Interviewer: The target is a DUF86 domain-containing protein from Aurantimonadaceae: MSPALGEEKLIDALIALHEAYLRCEQATEMTTLERLQVEPFSQLAISKGVEQVGEMSHRVLRKFPSFAAQYSTIPLRESFQLRNRISHGYETLDWNVIWRVATRSVPEFRRQLEPILREAGEDVP

The starting minibinder is: MDIEAVFDELEELYEAGEGDNEKFNAYLKRMFEAHDETEAEAKRIARTMSPEEAEEVLEEQLREVDKYADKLSAAVTLARAEINKAIEEVRQ

Predicted complex (target, then binder):
């Protein structure tokens, strides 16, 4: 349940992070690495997906530090650091790296998060 | 695979990448290489050792990577995934 008043519960933030993972993965299904090298639409979609993962990771890290410490294998800080590099026009970060993050790393991070959501009674795929 | 040597190198690259875009890119590339190396090593152990020996070796590798979890959480998460897949395979 999403609160309307500004108090955010841990579970809602984790659901948002899970959705960011899923959306990033969905973006990779719409393109290919070859197209990502040359197509601005693909570049925008994938970079936005990775940026949203980092943004939601930062929200969890900032607002729920006890959770972040307890579940340190979920890479919240590293995901935010990557988002910062992308948003600042990181010229030396190539699309091969971003593609690997989106297609290999993010799905594994989602799989690590899902048991935590299930224990909280959330219906995840 | 010498897990301590690999993850010590990753830690150095991660620290060097603080505030340096080129070095952060080097960290990411090495992290992906380590992920691939861990996958290959875990699969080789599962295929070439008896199930009892393989499980013991894989569990020791898991303990070694876990020592780096606080700073290198992404690298550890990816390595753990590959090692655990191999453990599940040998337990079947």
């Amino acid at each position: 349940m999403s609160p309307a008043l500004g108090e955010e519960k841990l579970i809602d933030a984790l659901i948002a992070l899970h959705e960011a993972y899923l959306r990033c993965e969905q973006a990779t299904e719409m393109t290919t690495l070859e197209r990502l090298q040359v197509e601005p639409f693909s570049q925008l979609a994938i970079s936005k997906g990775v940026e949203q993962v980092g943004e939601m990771s930062h929200r969890v890290l900032r607002k729920f530090p006890s959770f972040a410490a307890q579940y340190s294998t979920i890479p919240l800080r590293e995901s935010f650091q990557l988002r910062n590099r992308i948003s600042h026009g990181y010229e030396t970060l190539d699309w091969n790296v971003i593609w690997r993050v989106a297609t290999r790393s993010v799905p594994e991070f989602r799989r690590q998060l899902e048991p935590i959501l299930r224990e909280a009674g959330e219906d995840v795929p | 695979m010498d897990i301590e040597a690999v993850f010590d190198e990753l830690e150095e690259l991660y620290e060097a990448g603080e505030g340096d875009n080129e070095k952060f890119n080097a960290y990411l590339k090495r992290m992906f290489e380590a992920h691939d190396e861990t996958e290959a090593e875990a699969k080789r152990i599962a295929r070439t050792m008896s199930p009892e020996e393989a499980e013991e070796v894989l569990e020791e590798q898991l303990r070694e990577v876990d020592k780096y979890a606080d700073k290198l959480s992404a690298a550890v998460t990816l390595a753990r995934a590959e090692i655990n897949k191999a453990i599940e395979e040998v337990r079947q």

Where do they meet?

Designer: Mainly binder helices 2 and 4 lie against a largely helical site, where the target's hydrophobic P75, L82, V97 and F109 sit among charged residues such as E78, R85, R100 and R104. Every structure, gain and loss here is calculated, not measured. The starting design is our first reference.

Interviewer: What does N21->Q/A69->G/L78->M do to the binder?

Designer: It is predicted to be strongly deleterious, leaving no reliable pose. N21 hydrogen-bonds to target R85, L78 rests against target S105, E108 and F109, and A69 is peripheral. Longer side chains may fit poorly and glycine may loosen helix 3, but the effects are inseparable.

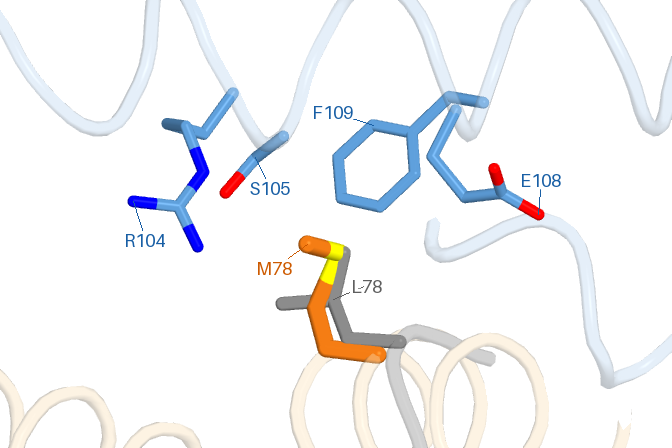
L78->M near target S105, E108 and F109, with old side chains gray, new ones orange and target residues blue. These views use one predicted model apiece and draw its polar contacts as dashes; the text goes by what most predictions agree on, which may be fewer bonds.

Interviewer: And R80->H, in helix 4?

Designer: It ranks far worse, with no dependable docking. R80 only grazes target T73, so contacts don't explain this.

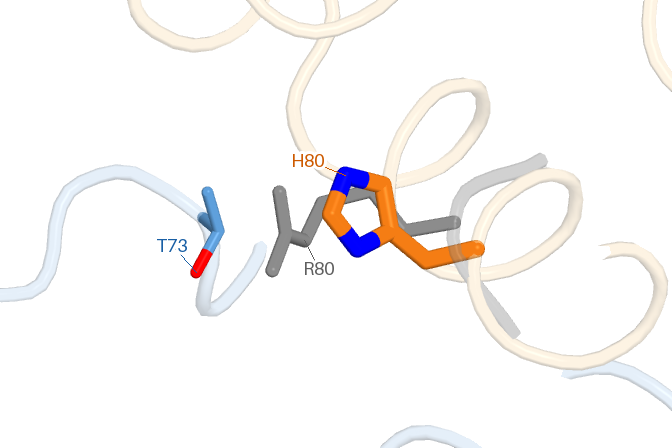
R80->H beside target T73.

Interviewer: What about Y27->P?

Designer: The mutant is predicted to bind much worse, its placement uncertain. Proline cannot supply tyrosine's hydrogen bond to target E78 and probably disrupts helix 2.

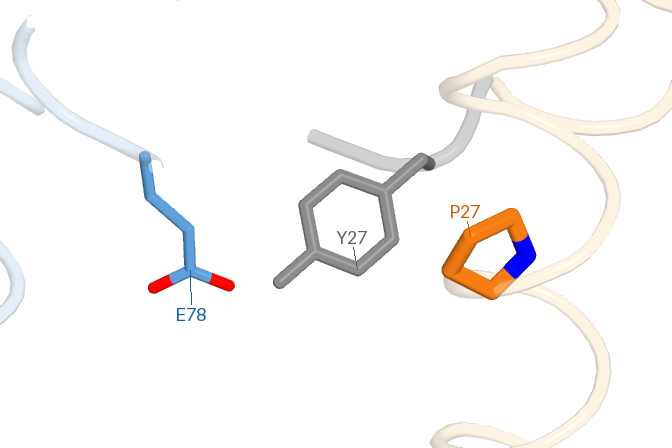
Y27->P near target E78, overlaid on the reference pose.

Interviewer: How does F24->L/K29->R/A69->R fare?

Designer: It ranks far worse, without a credible complex. F24 lies against target L82 and R85, while K29 forms a salt bridge with target D94. Arginine keeps that charge, but leucine covers less surface and position 69 gains bulk. Any could be responsible.

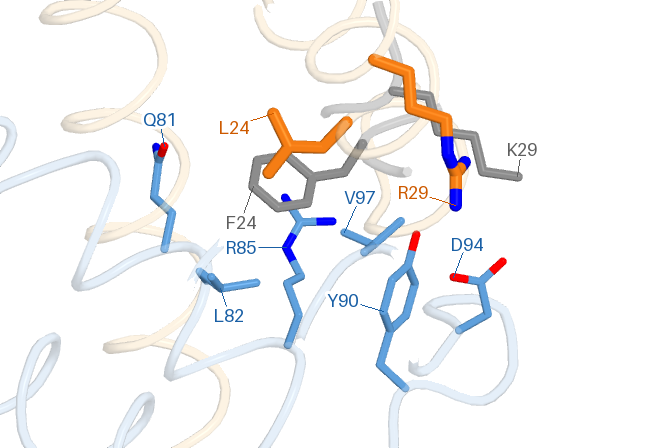
F24->L/K29->R near target L82, R85 and D94, overlaid on the reference pose.

Interviewer: And F32->D/A74->Y/T77->K?

Designer: That is predicted to be severely damaging, with no trustworthy pose. Aspartate puts charge where F32 meets target V97, R100 and V101. Tyrosine and lysine may crowd the patch around target P75 and F109, which small A74 and T77 occupy.

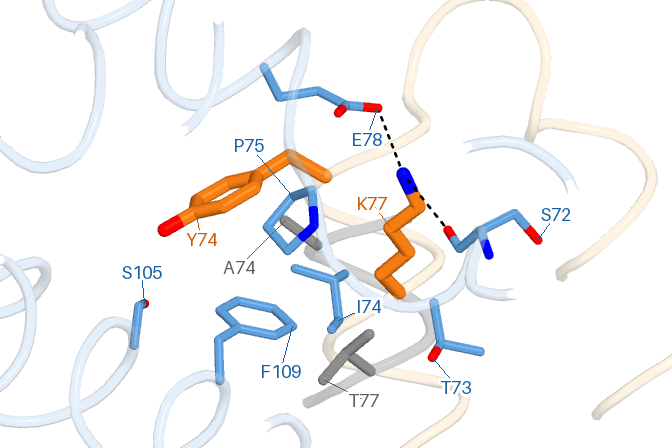
A74->Y/T77->K near target T73, P75 and F109.

Interviewer: What happens with Y27->F/E39->F/T77->D?

Designer: It ranks far below the reference, and docking is unresolved. Gone are the hydroxyl that bonds to target E78, the salt bridge to target R104 and threonine's hydroxyl, which can donate to the target's T73 backbone.

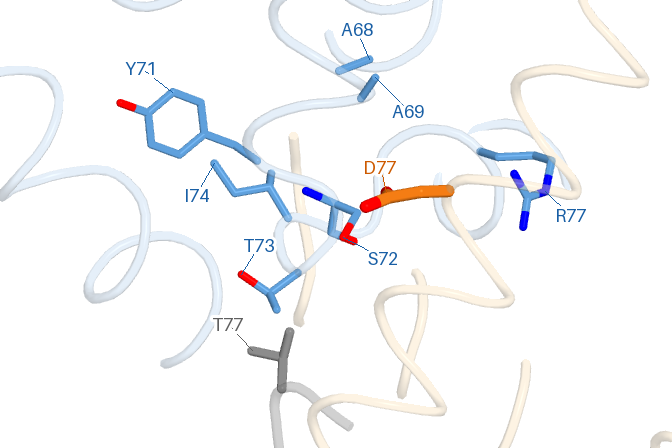
T77->D near target S72, T73 and I74, overlaid on the reference pose.

Interviewer: What about E22->L, in helix 2?

Designer: Much worse binding is predicted, with no settled pose. E22 has no persistent target contact, leaving the cause unclear.

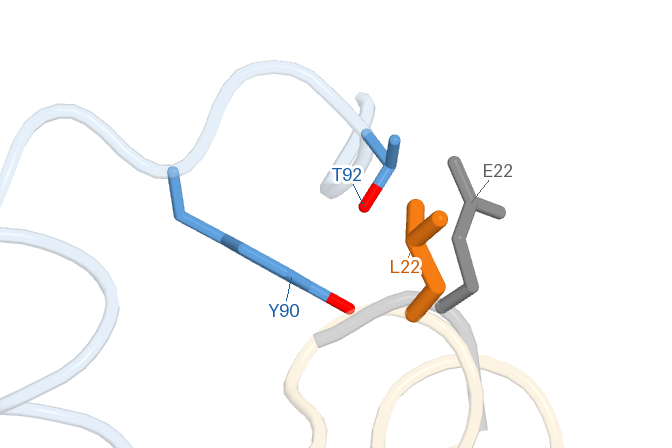
E22->L near target Y90 and T92, overlaid on the reference pose.

Interviewer: And E22->D?

Designer: It ranks worse, though less dramatically. Neither acid holds a lasting contact. Comparing both swaps, I infer that charge and length may each matter.

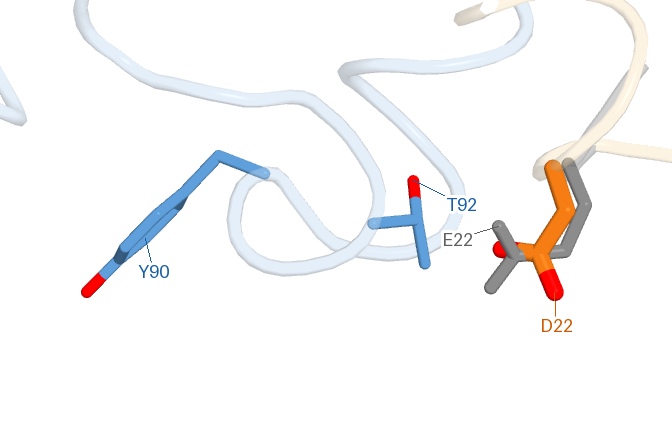
E22->D near target Y90 and T92.

Interviewer: What does T77->A do?

Designer: It is predicted to be highly deleterious, giving no convincing pose. T77 hydrogen-bonds to the target's T73 backbone and touches its F109 and Q112. Threonine's compact pairing of hydroxyl and methyl probably suits this partly polar spot, and alanine, lysine and aspartate all lack it.

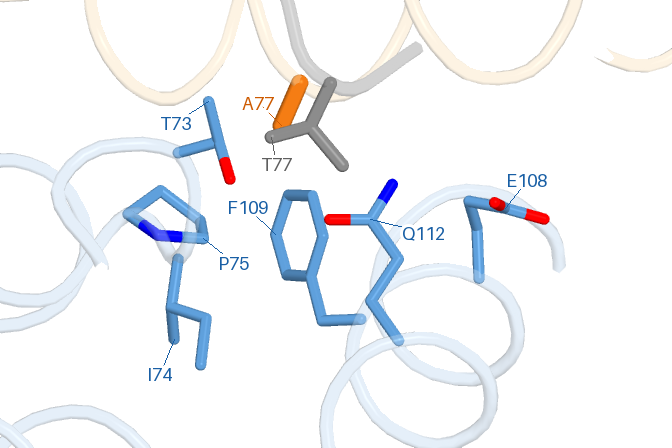
T77->A near target T73, F109 and Q112.

Interviewer: And F32->T?

Designer: This swap is predicted to be strongly advantageous and becomes the reference. Phenylalanine touches target V97, R100 and V101, threonine only R100. Binder H35 loses its hydrogen bond to R100, while binder E82 gains a salt bridge to target R104. Perhaps a smaller, uncharged residue lets the helices settle more favorably.

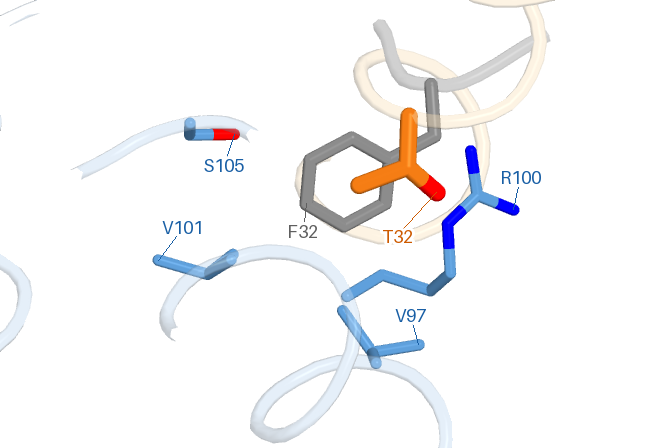
F32->T near target V97, R100 and V101.

Interviewer: On that background, how is N25->H?

Designer: It ranks far worse. Asparagine hydrogen-bonds to the target's T92 backbone, whereas histidine bonds to target Q26 in a shifted pose. Binder Y14, Y27 and S73 all lose contact with target E78, suggesting that asparagine helps keep the binder aligned.

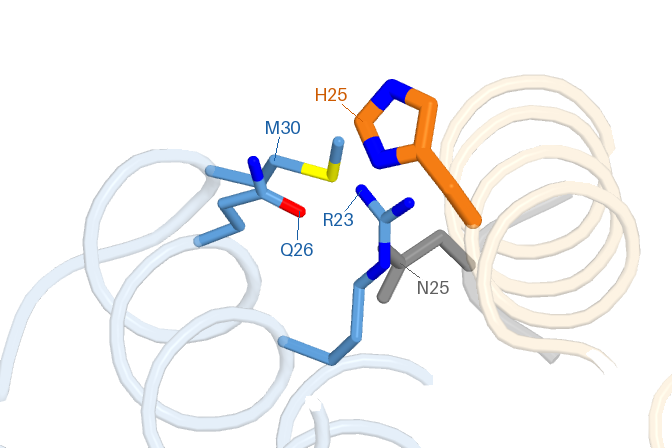
N25->H near target R23, Q26 and M30, with the old binder overlaid on the new pose.

Interviewer: What about G17->D/D36->V/L78->S?

Designer: It is predicted to be very damaging, with no reliable placement. Valine forfeits salt bridges to target R100 and R104, and serine offers little cover for target F109. Aspartate may also disturb G17's backbone bond to target R85.

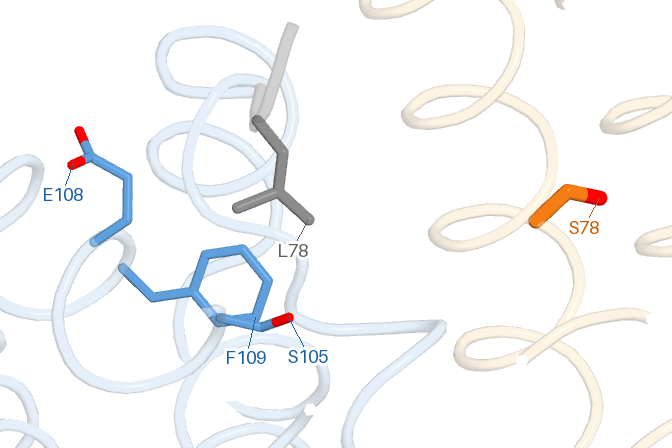
L78->S near target S105, E108 and F109, overlaid on the reference pose.

Interviewer: And F24->Y/A74->R/L78->N?

Designer: This mutant ranks far worse and finds no clear pose. All three swaps add polarity at hydrophobic contacts, F24's with target L82, and A74's and L78's with target F109. That shared mismatch is a plausible cause.

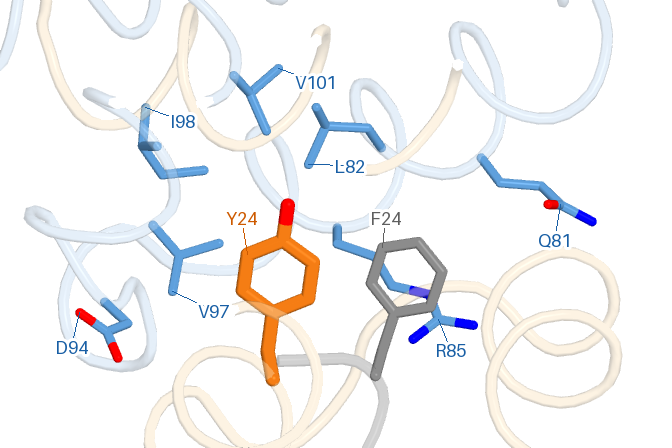
F24->Y near target Q81, L82 and R85, overlaid on the reference pose.

Interviewer: How about E18->M, in a loop?

Designer: It is predicted to bind far worse, with docking uncertain. E18 merely brushes target R85. Lost electrostatic attraction might contribute, but direct contacts explain little.

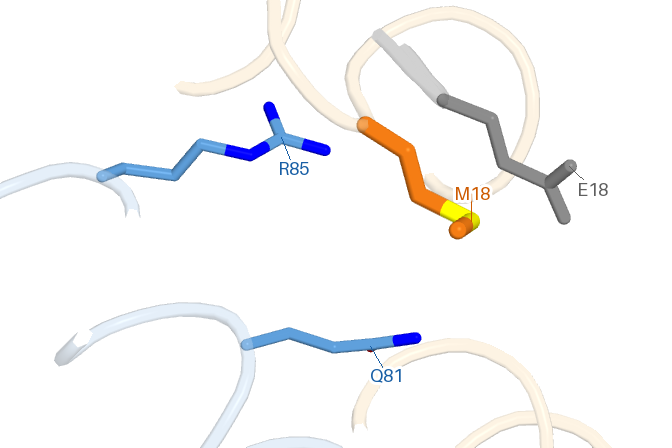
E18->M near target Q81 and R85, overlaid on the reference pose.

Interviewer: And E18->L/D36->E/D70->S?

Designer: It ranks much worse, lacking a dependable pose. Position 18 again loses its charge, glutamate lengthens the acid facing target R100 and R104, and serine replaces D70, which makes a backbone hydrogen bond with target R77. None can be singled out.

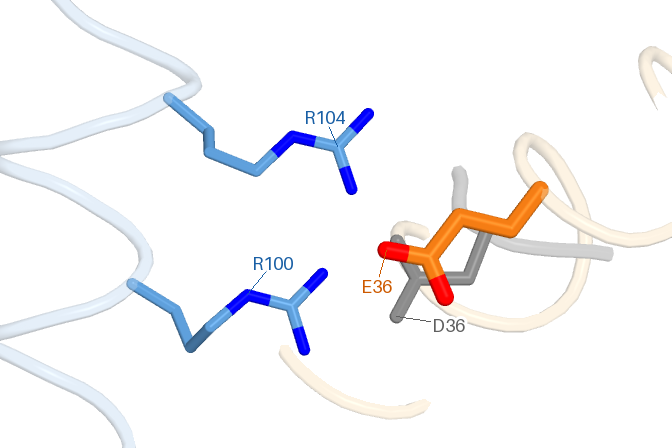
D36->E near target R100 and R104, overlaid on the reference pose.

Interviewer: What of E18->Q/D20->N/E82->H?

Designer: The combination is predicted to be strongly deleterious, with no credible docking. It neutralizes two acids at the fringe of target R85 and removes the one bridging to target R104, plausibly weakening attraction to these arginines.

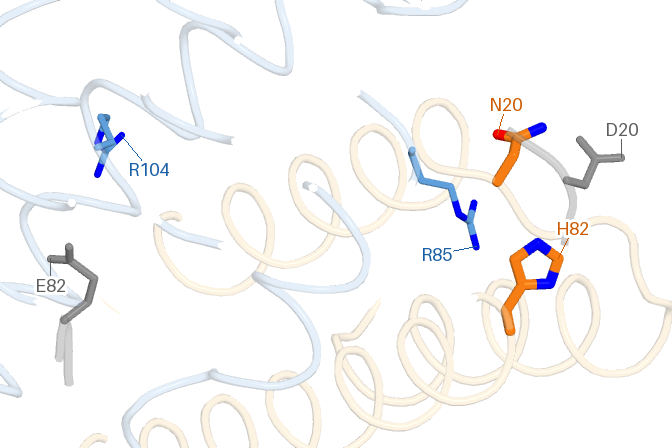
D20->N/E82->H near target R85 and R104, overlaid on the reference pose.

Interviewer: And T32->F/S73->P/A81->S?

Designer: It ranks worse. Phenylalanine regains target V101, proline trades serine's hydrogen bond to target E78 for nonpolar contact, and S81 adds a hydrogen bond to target E108. Binder D36 loses its bridge to target R104. Given the earlier single swap, I suspect the restored phenylalanine, though it isn't isolated here.

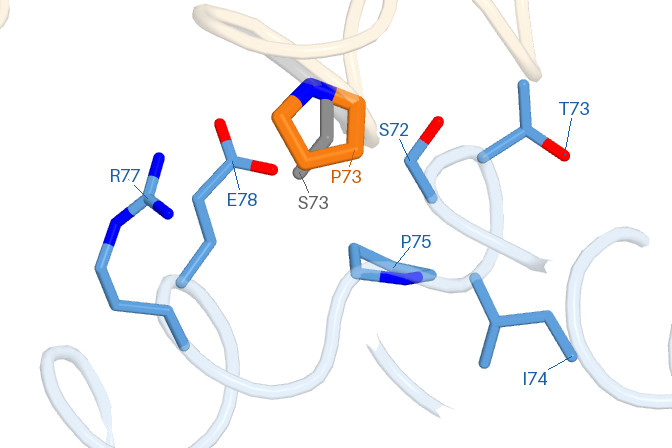
S73->P near target T73, P75 and E78.

Interviewer: What about G17->A/E59->R/S73->P?

Designer: This is predicted to be beneficial and becomes the reference. Proline nestles against target T73, P75 and E78. A17 gives up glycine's backbone bond to target R85, and position 59 has no lasting contact either way. Binder E22 now engages target R85 and T92, and H35 touches target R104, while F24 and L28 lose target R85 and V97 respectively. Proline appears in both a better and a worse mutant, so credit stays shared.

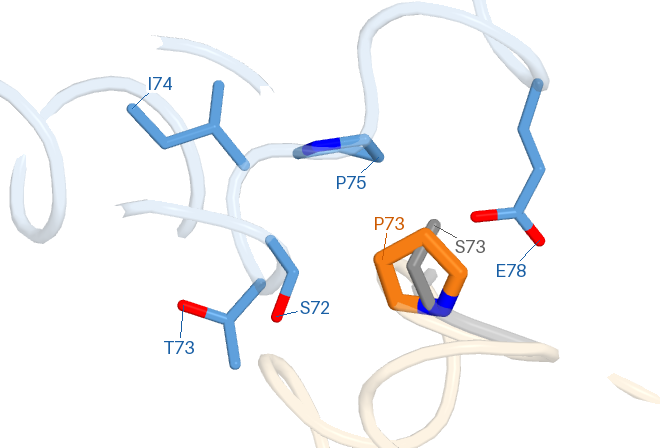
S73->P against target T73, P75 and E78.

Interviewer: Which design is best overall?

Designer: That one, carrying G17->A/F32->T/E59->R/S73->P. It ranks far better than the start, with a confidently modelled interface.

Its sequence is: MDIEAVFDELEELYEAAEGDNEKFNAYLKRMTEAHDETEAEAKRIARTMSPEEAEEVLREQLREVDKYADKLPAAVTLARAEINKAIEEVRQ

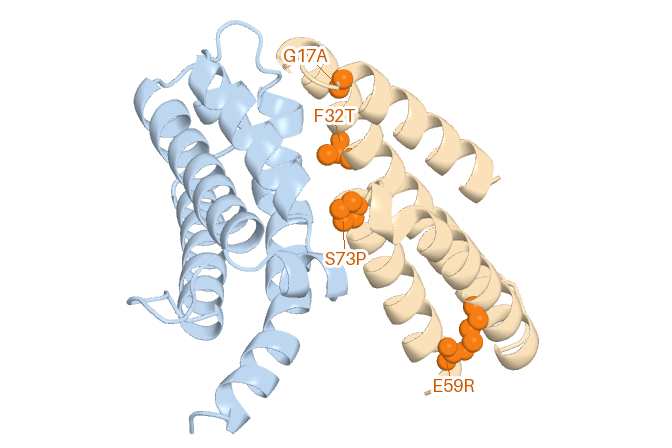
The final complex, with the target pale blue, the binder pale orange and side chains that differ from the start as orange spheres.

Interviewer: So what does this target want?

Designer: The predictions favor acids facing its arginines: binder E22 at R85, and D36, E39 and E82 around R100 and R104. They favor hydrophobic F24 against target L82, and small A74 with L78 against target F109, with proline accommodated at 73, although that evidence comes from combined swaps. Single swaps support threonine at 77, threonine over phenylalanine at 32, asparagine at 25 and tyrosine over proline at 27, facing target E78. Avoid crowding or adding polarity at the F109 patch, putting proline within helix 2, or assuming that binder E18 and R80 are free to change because they make so little contact.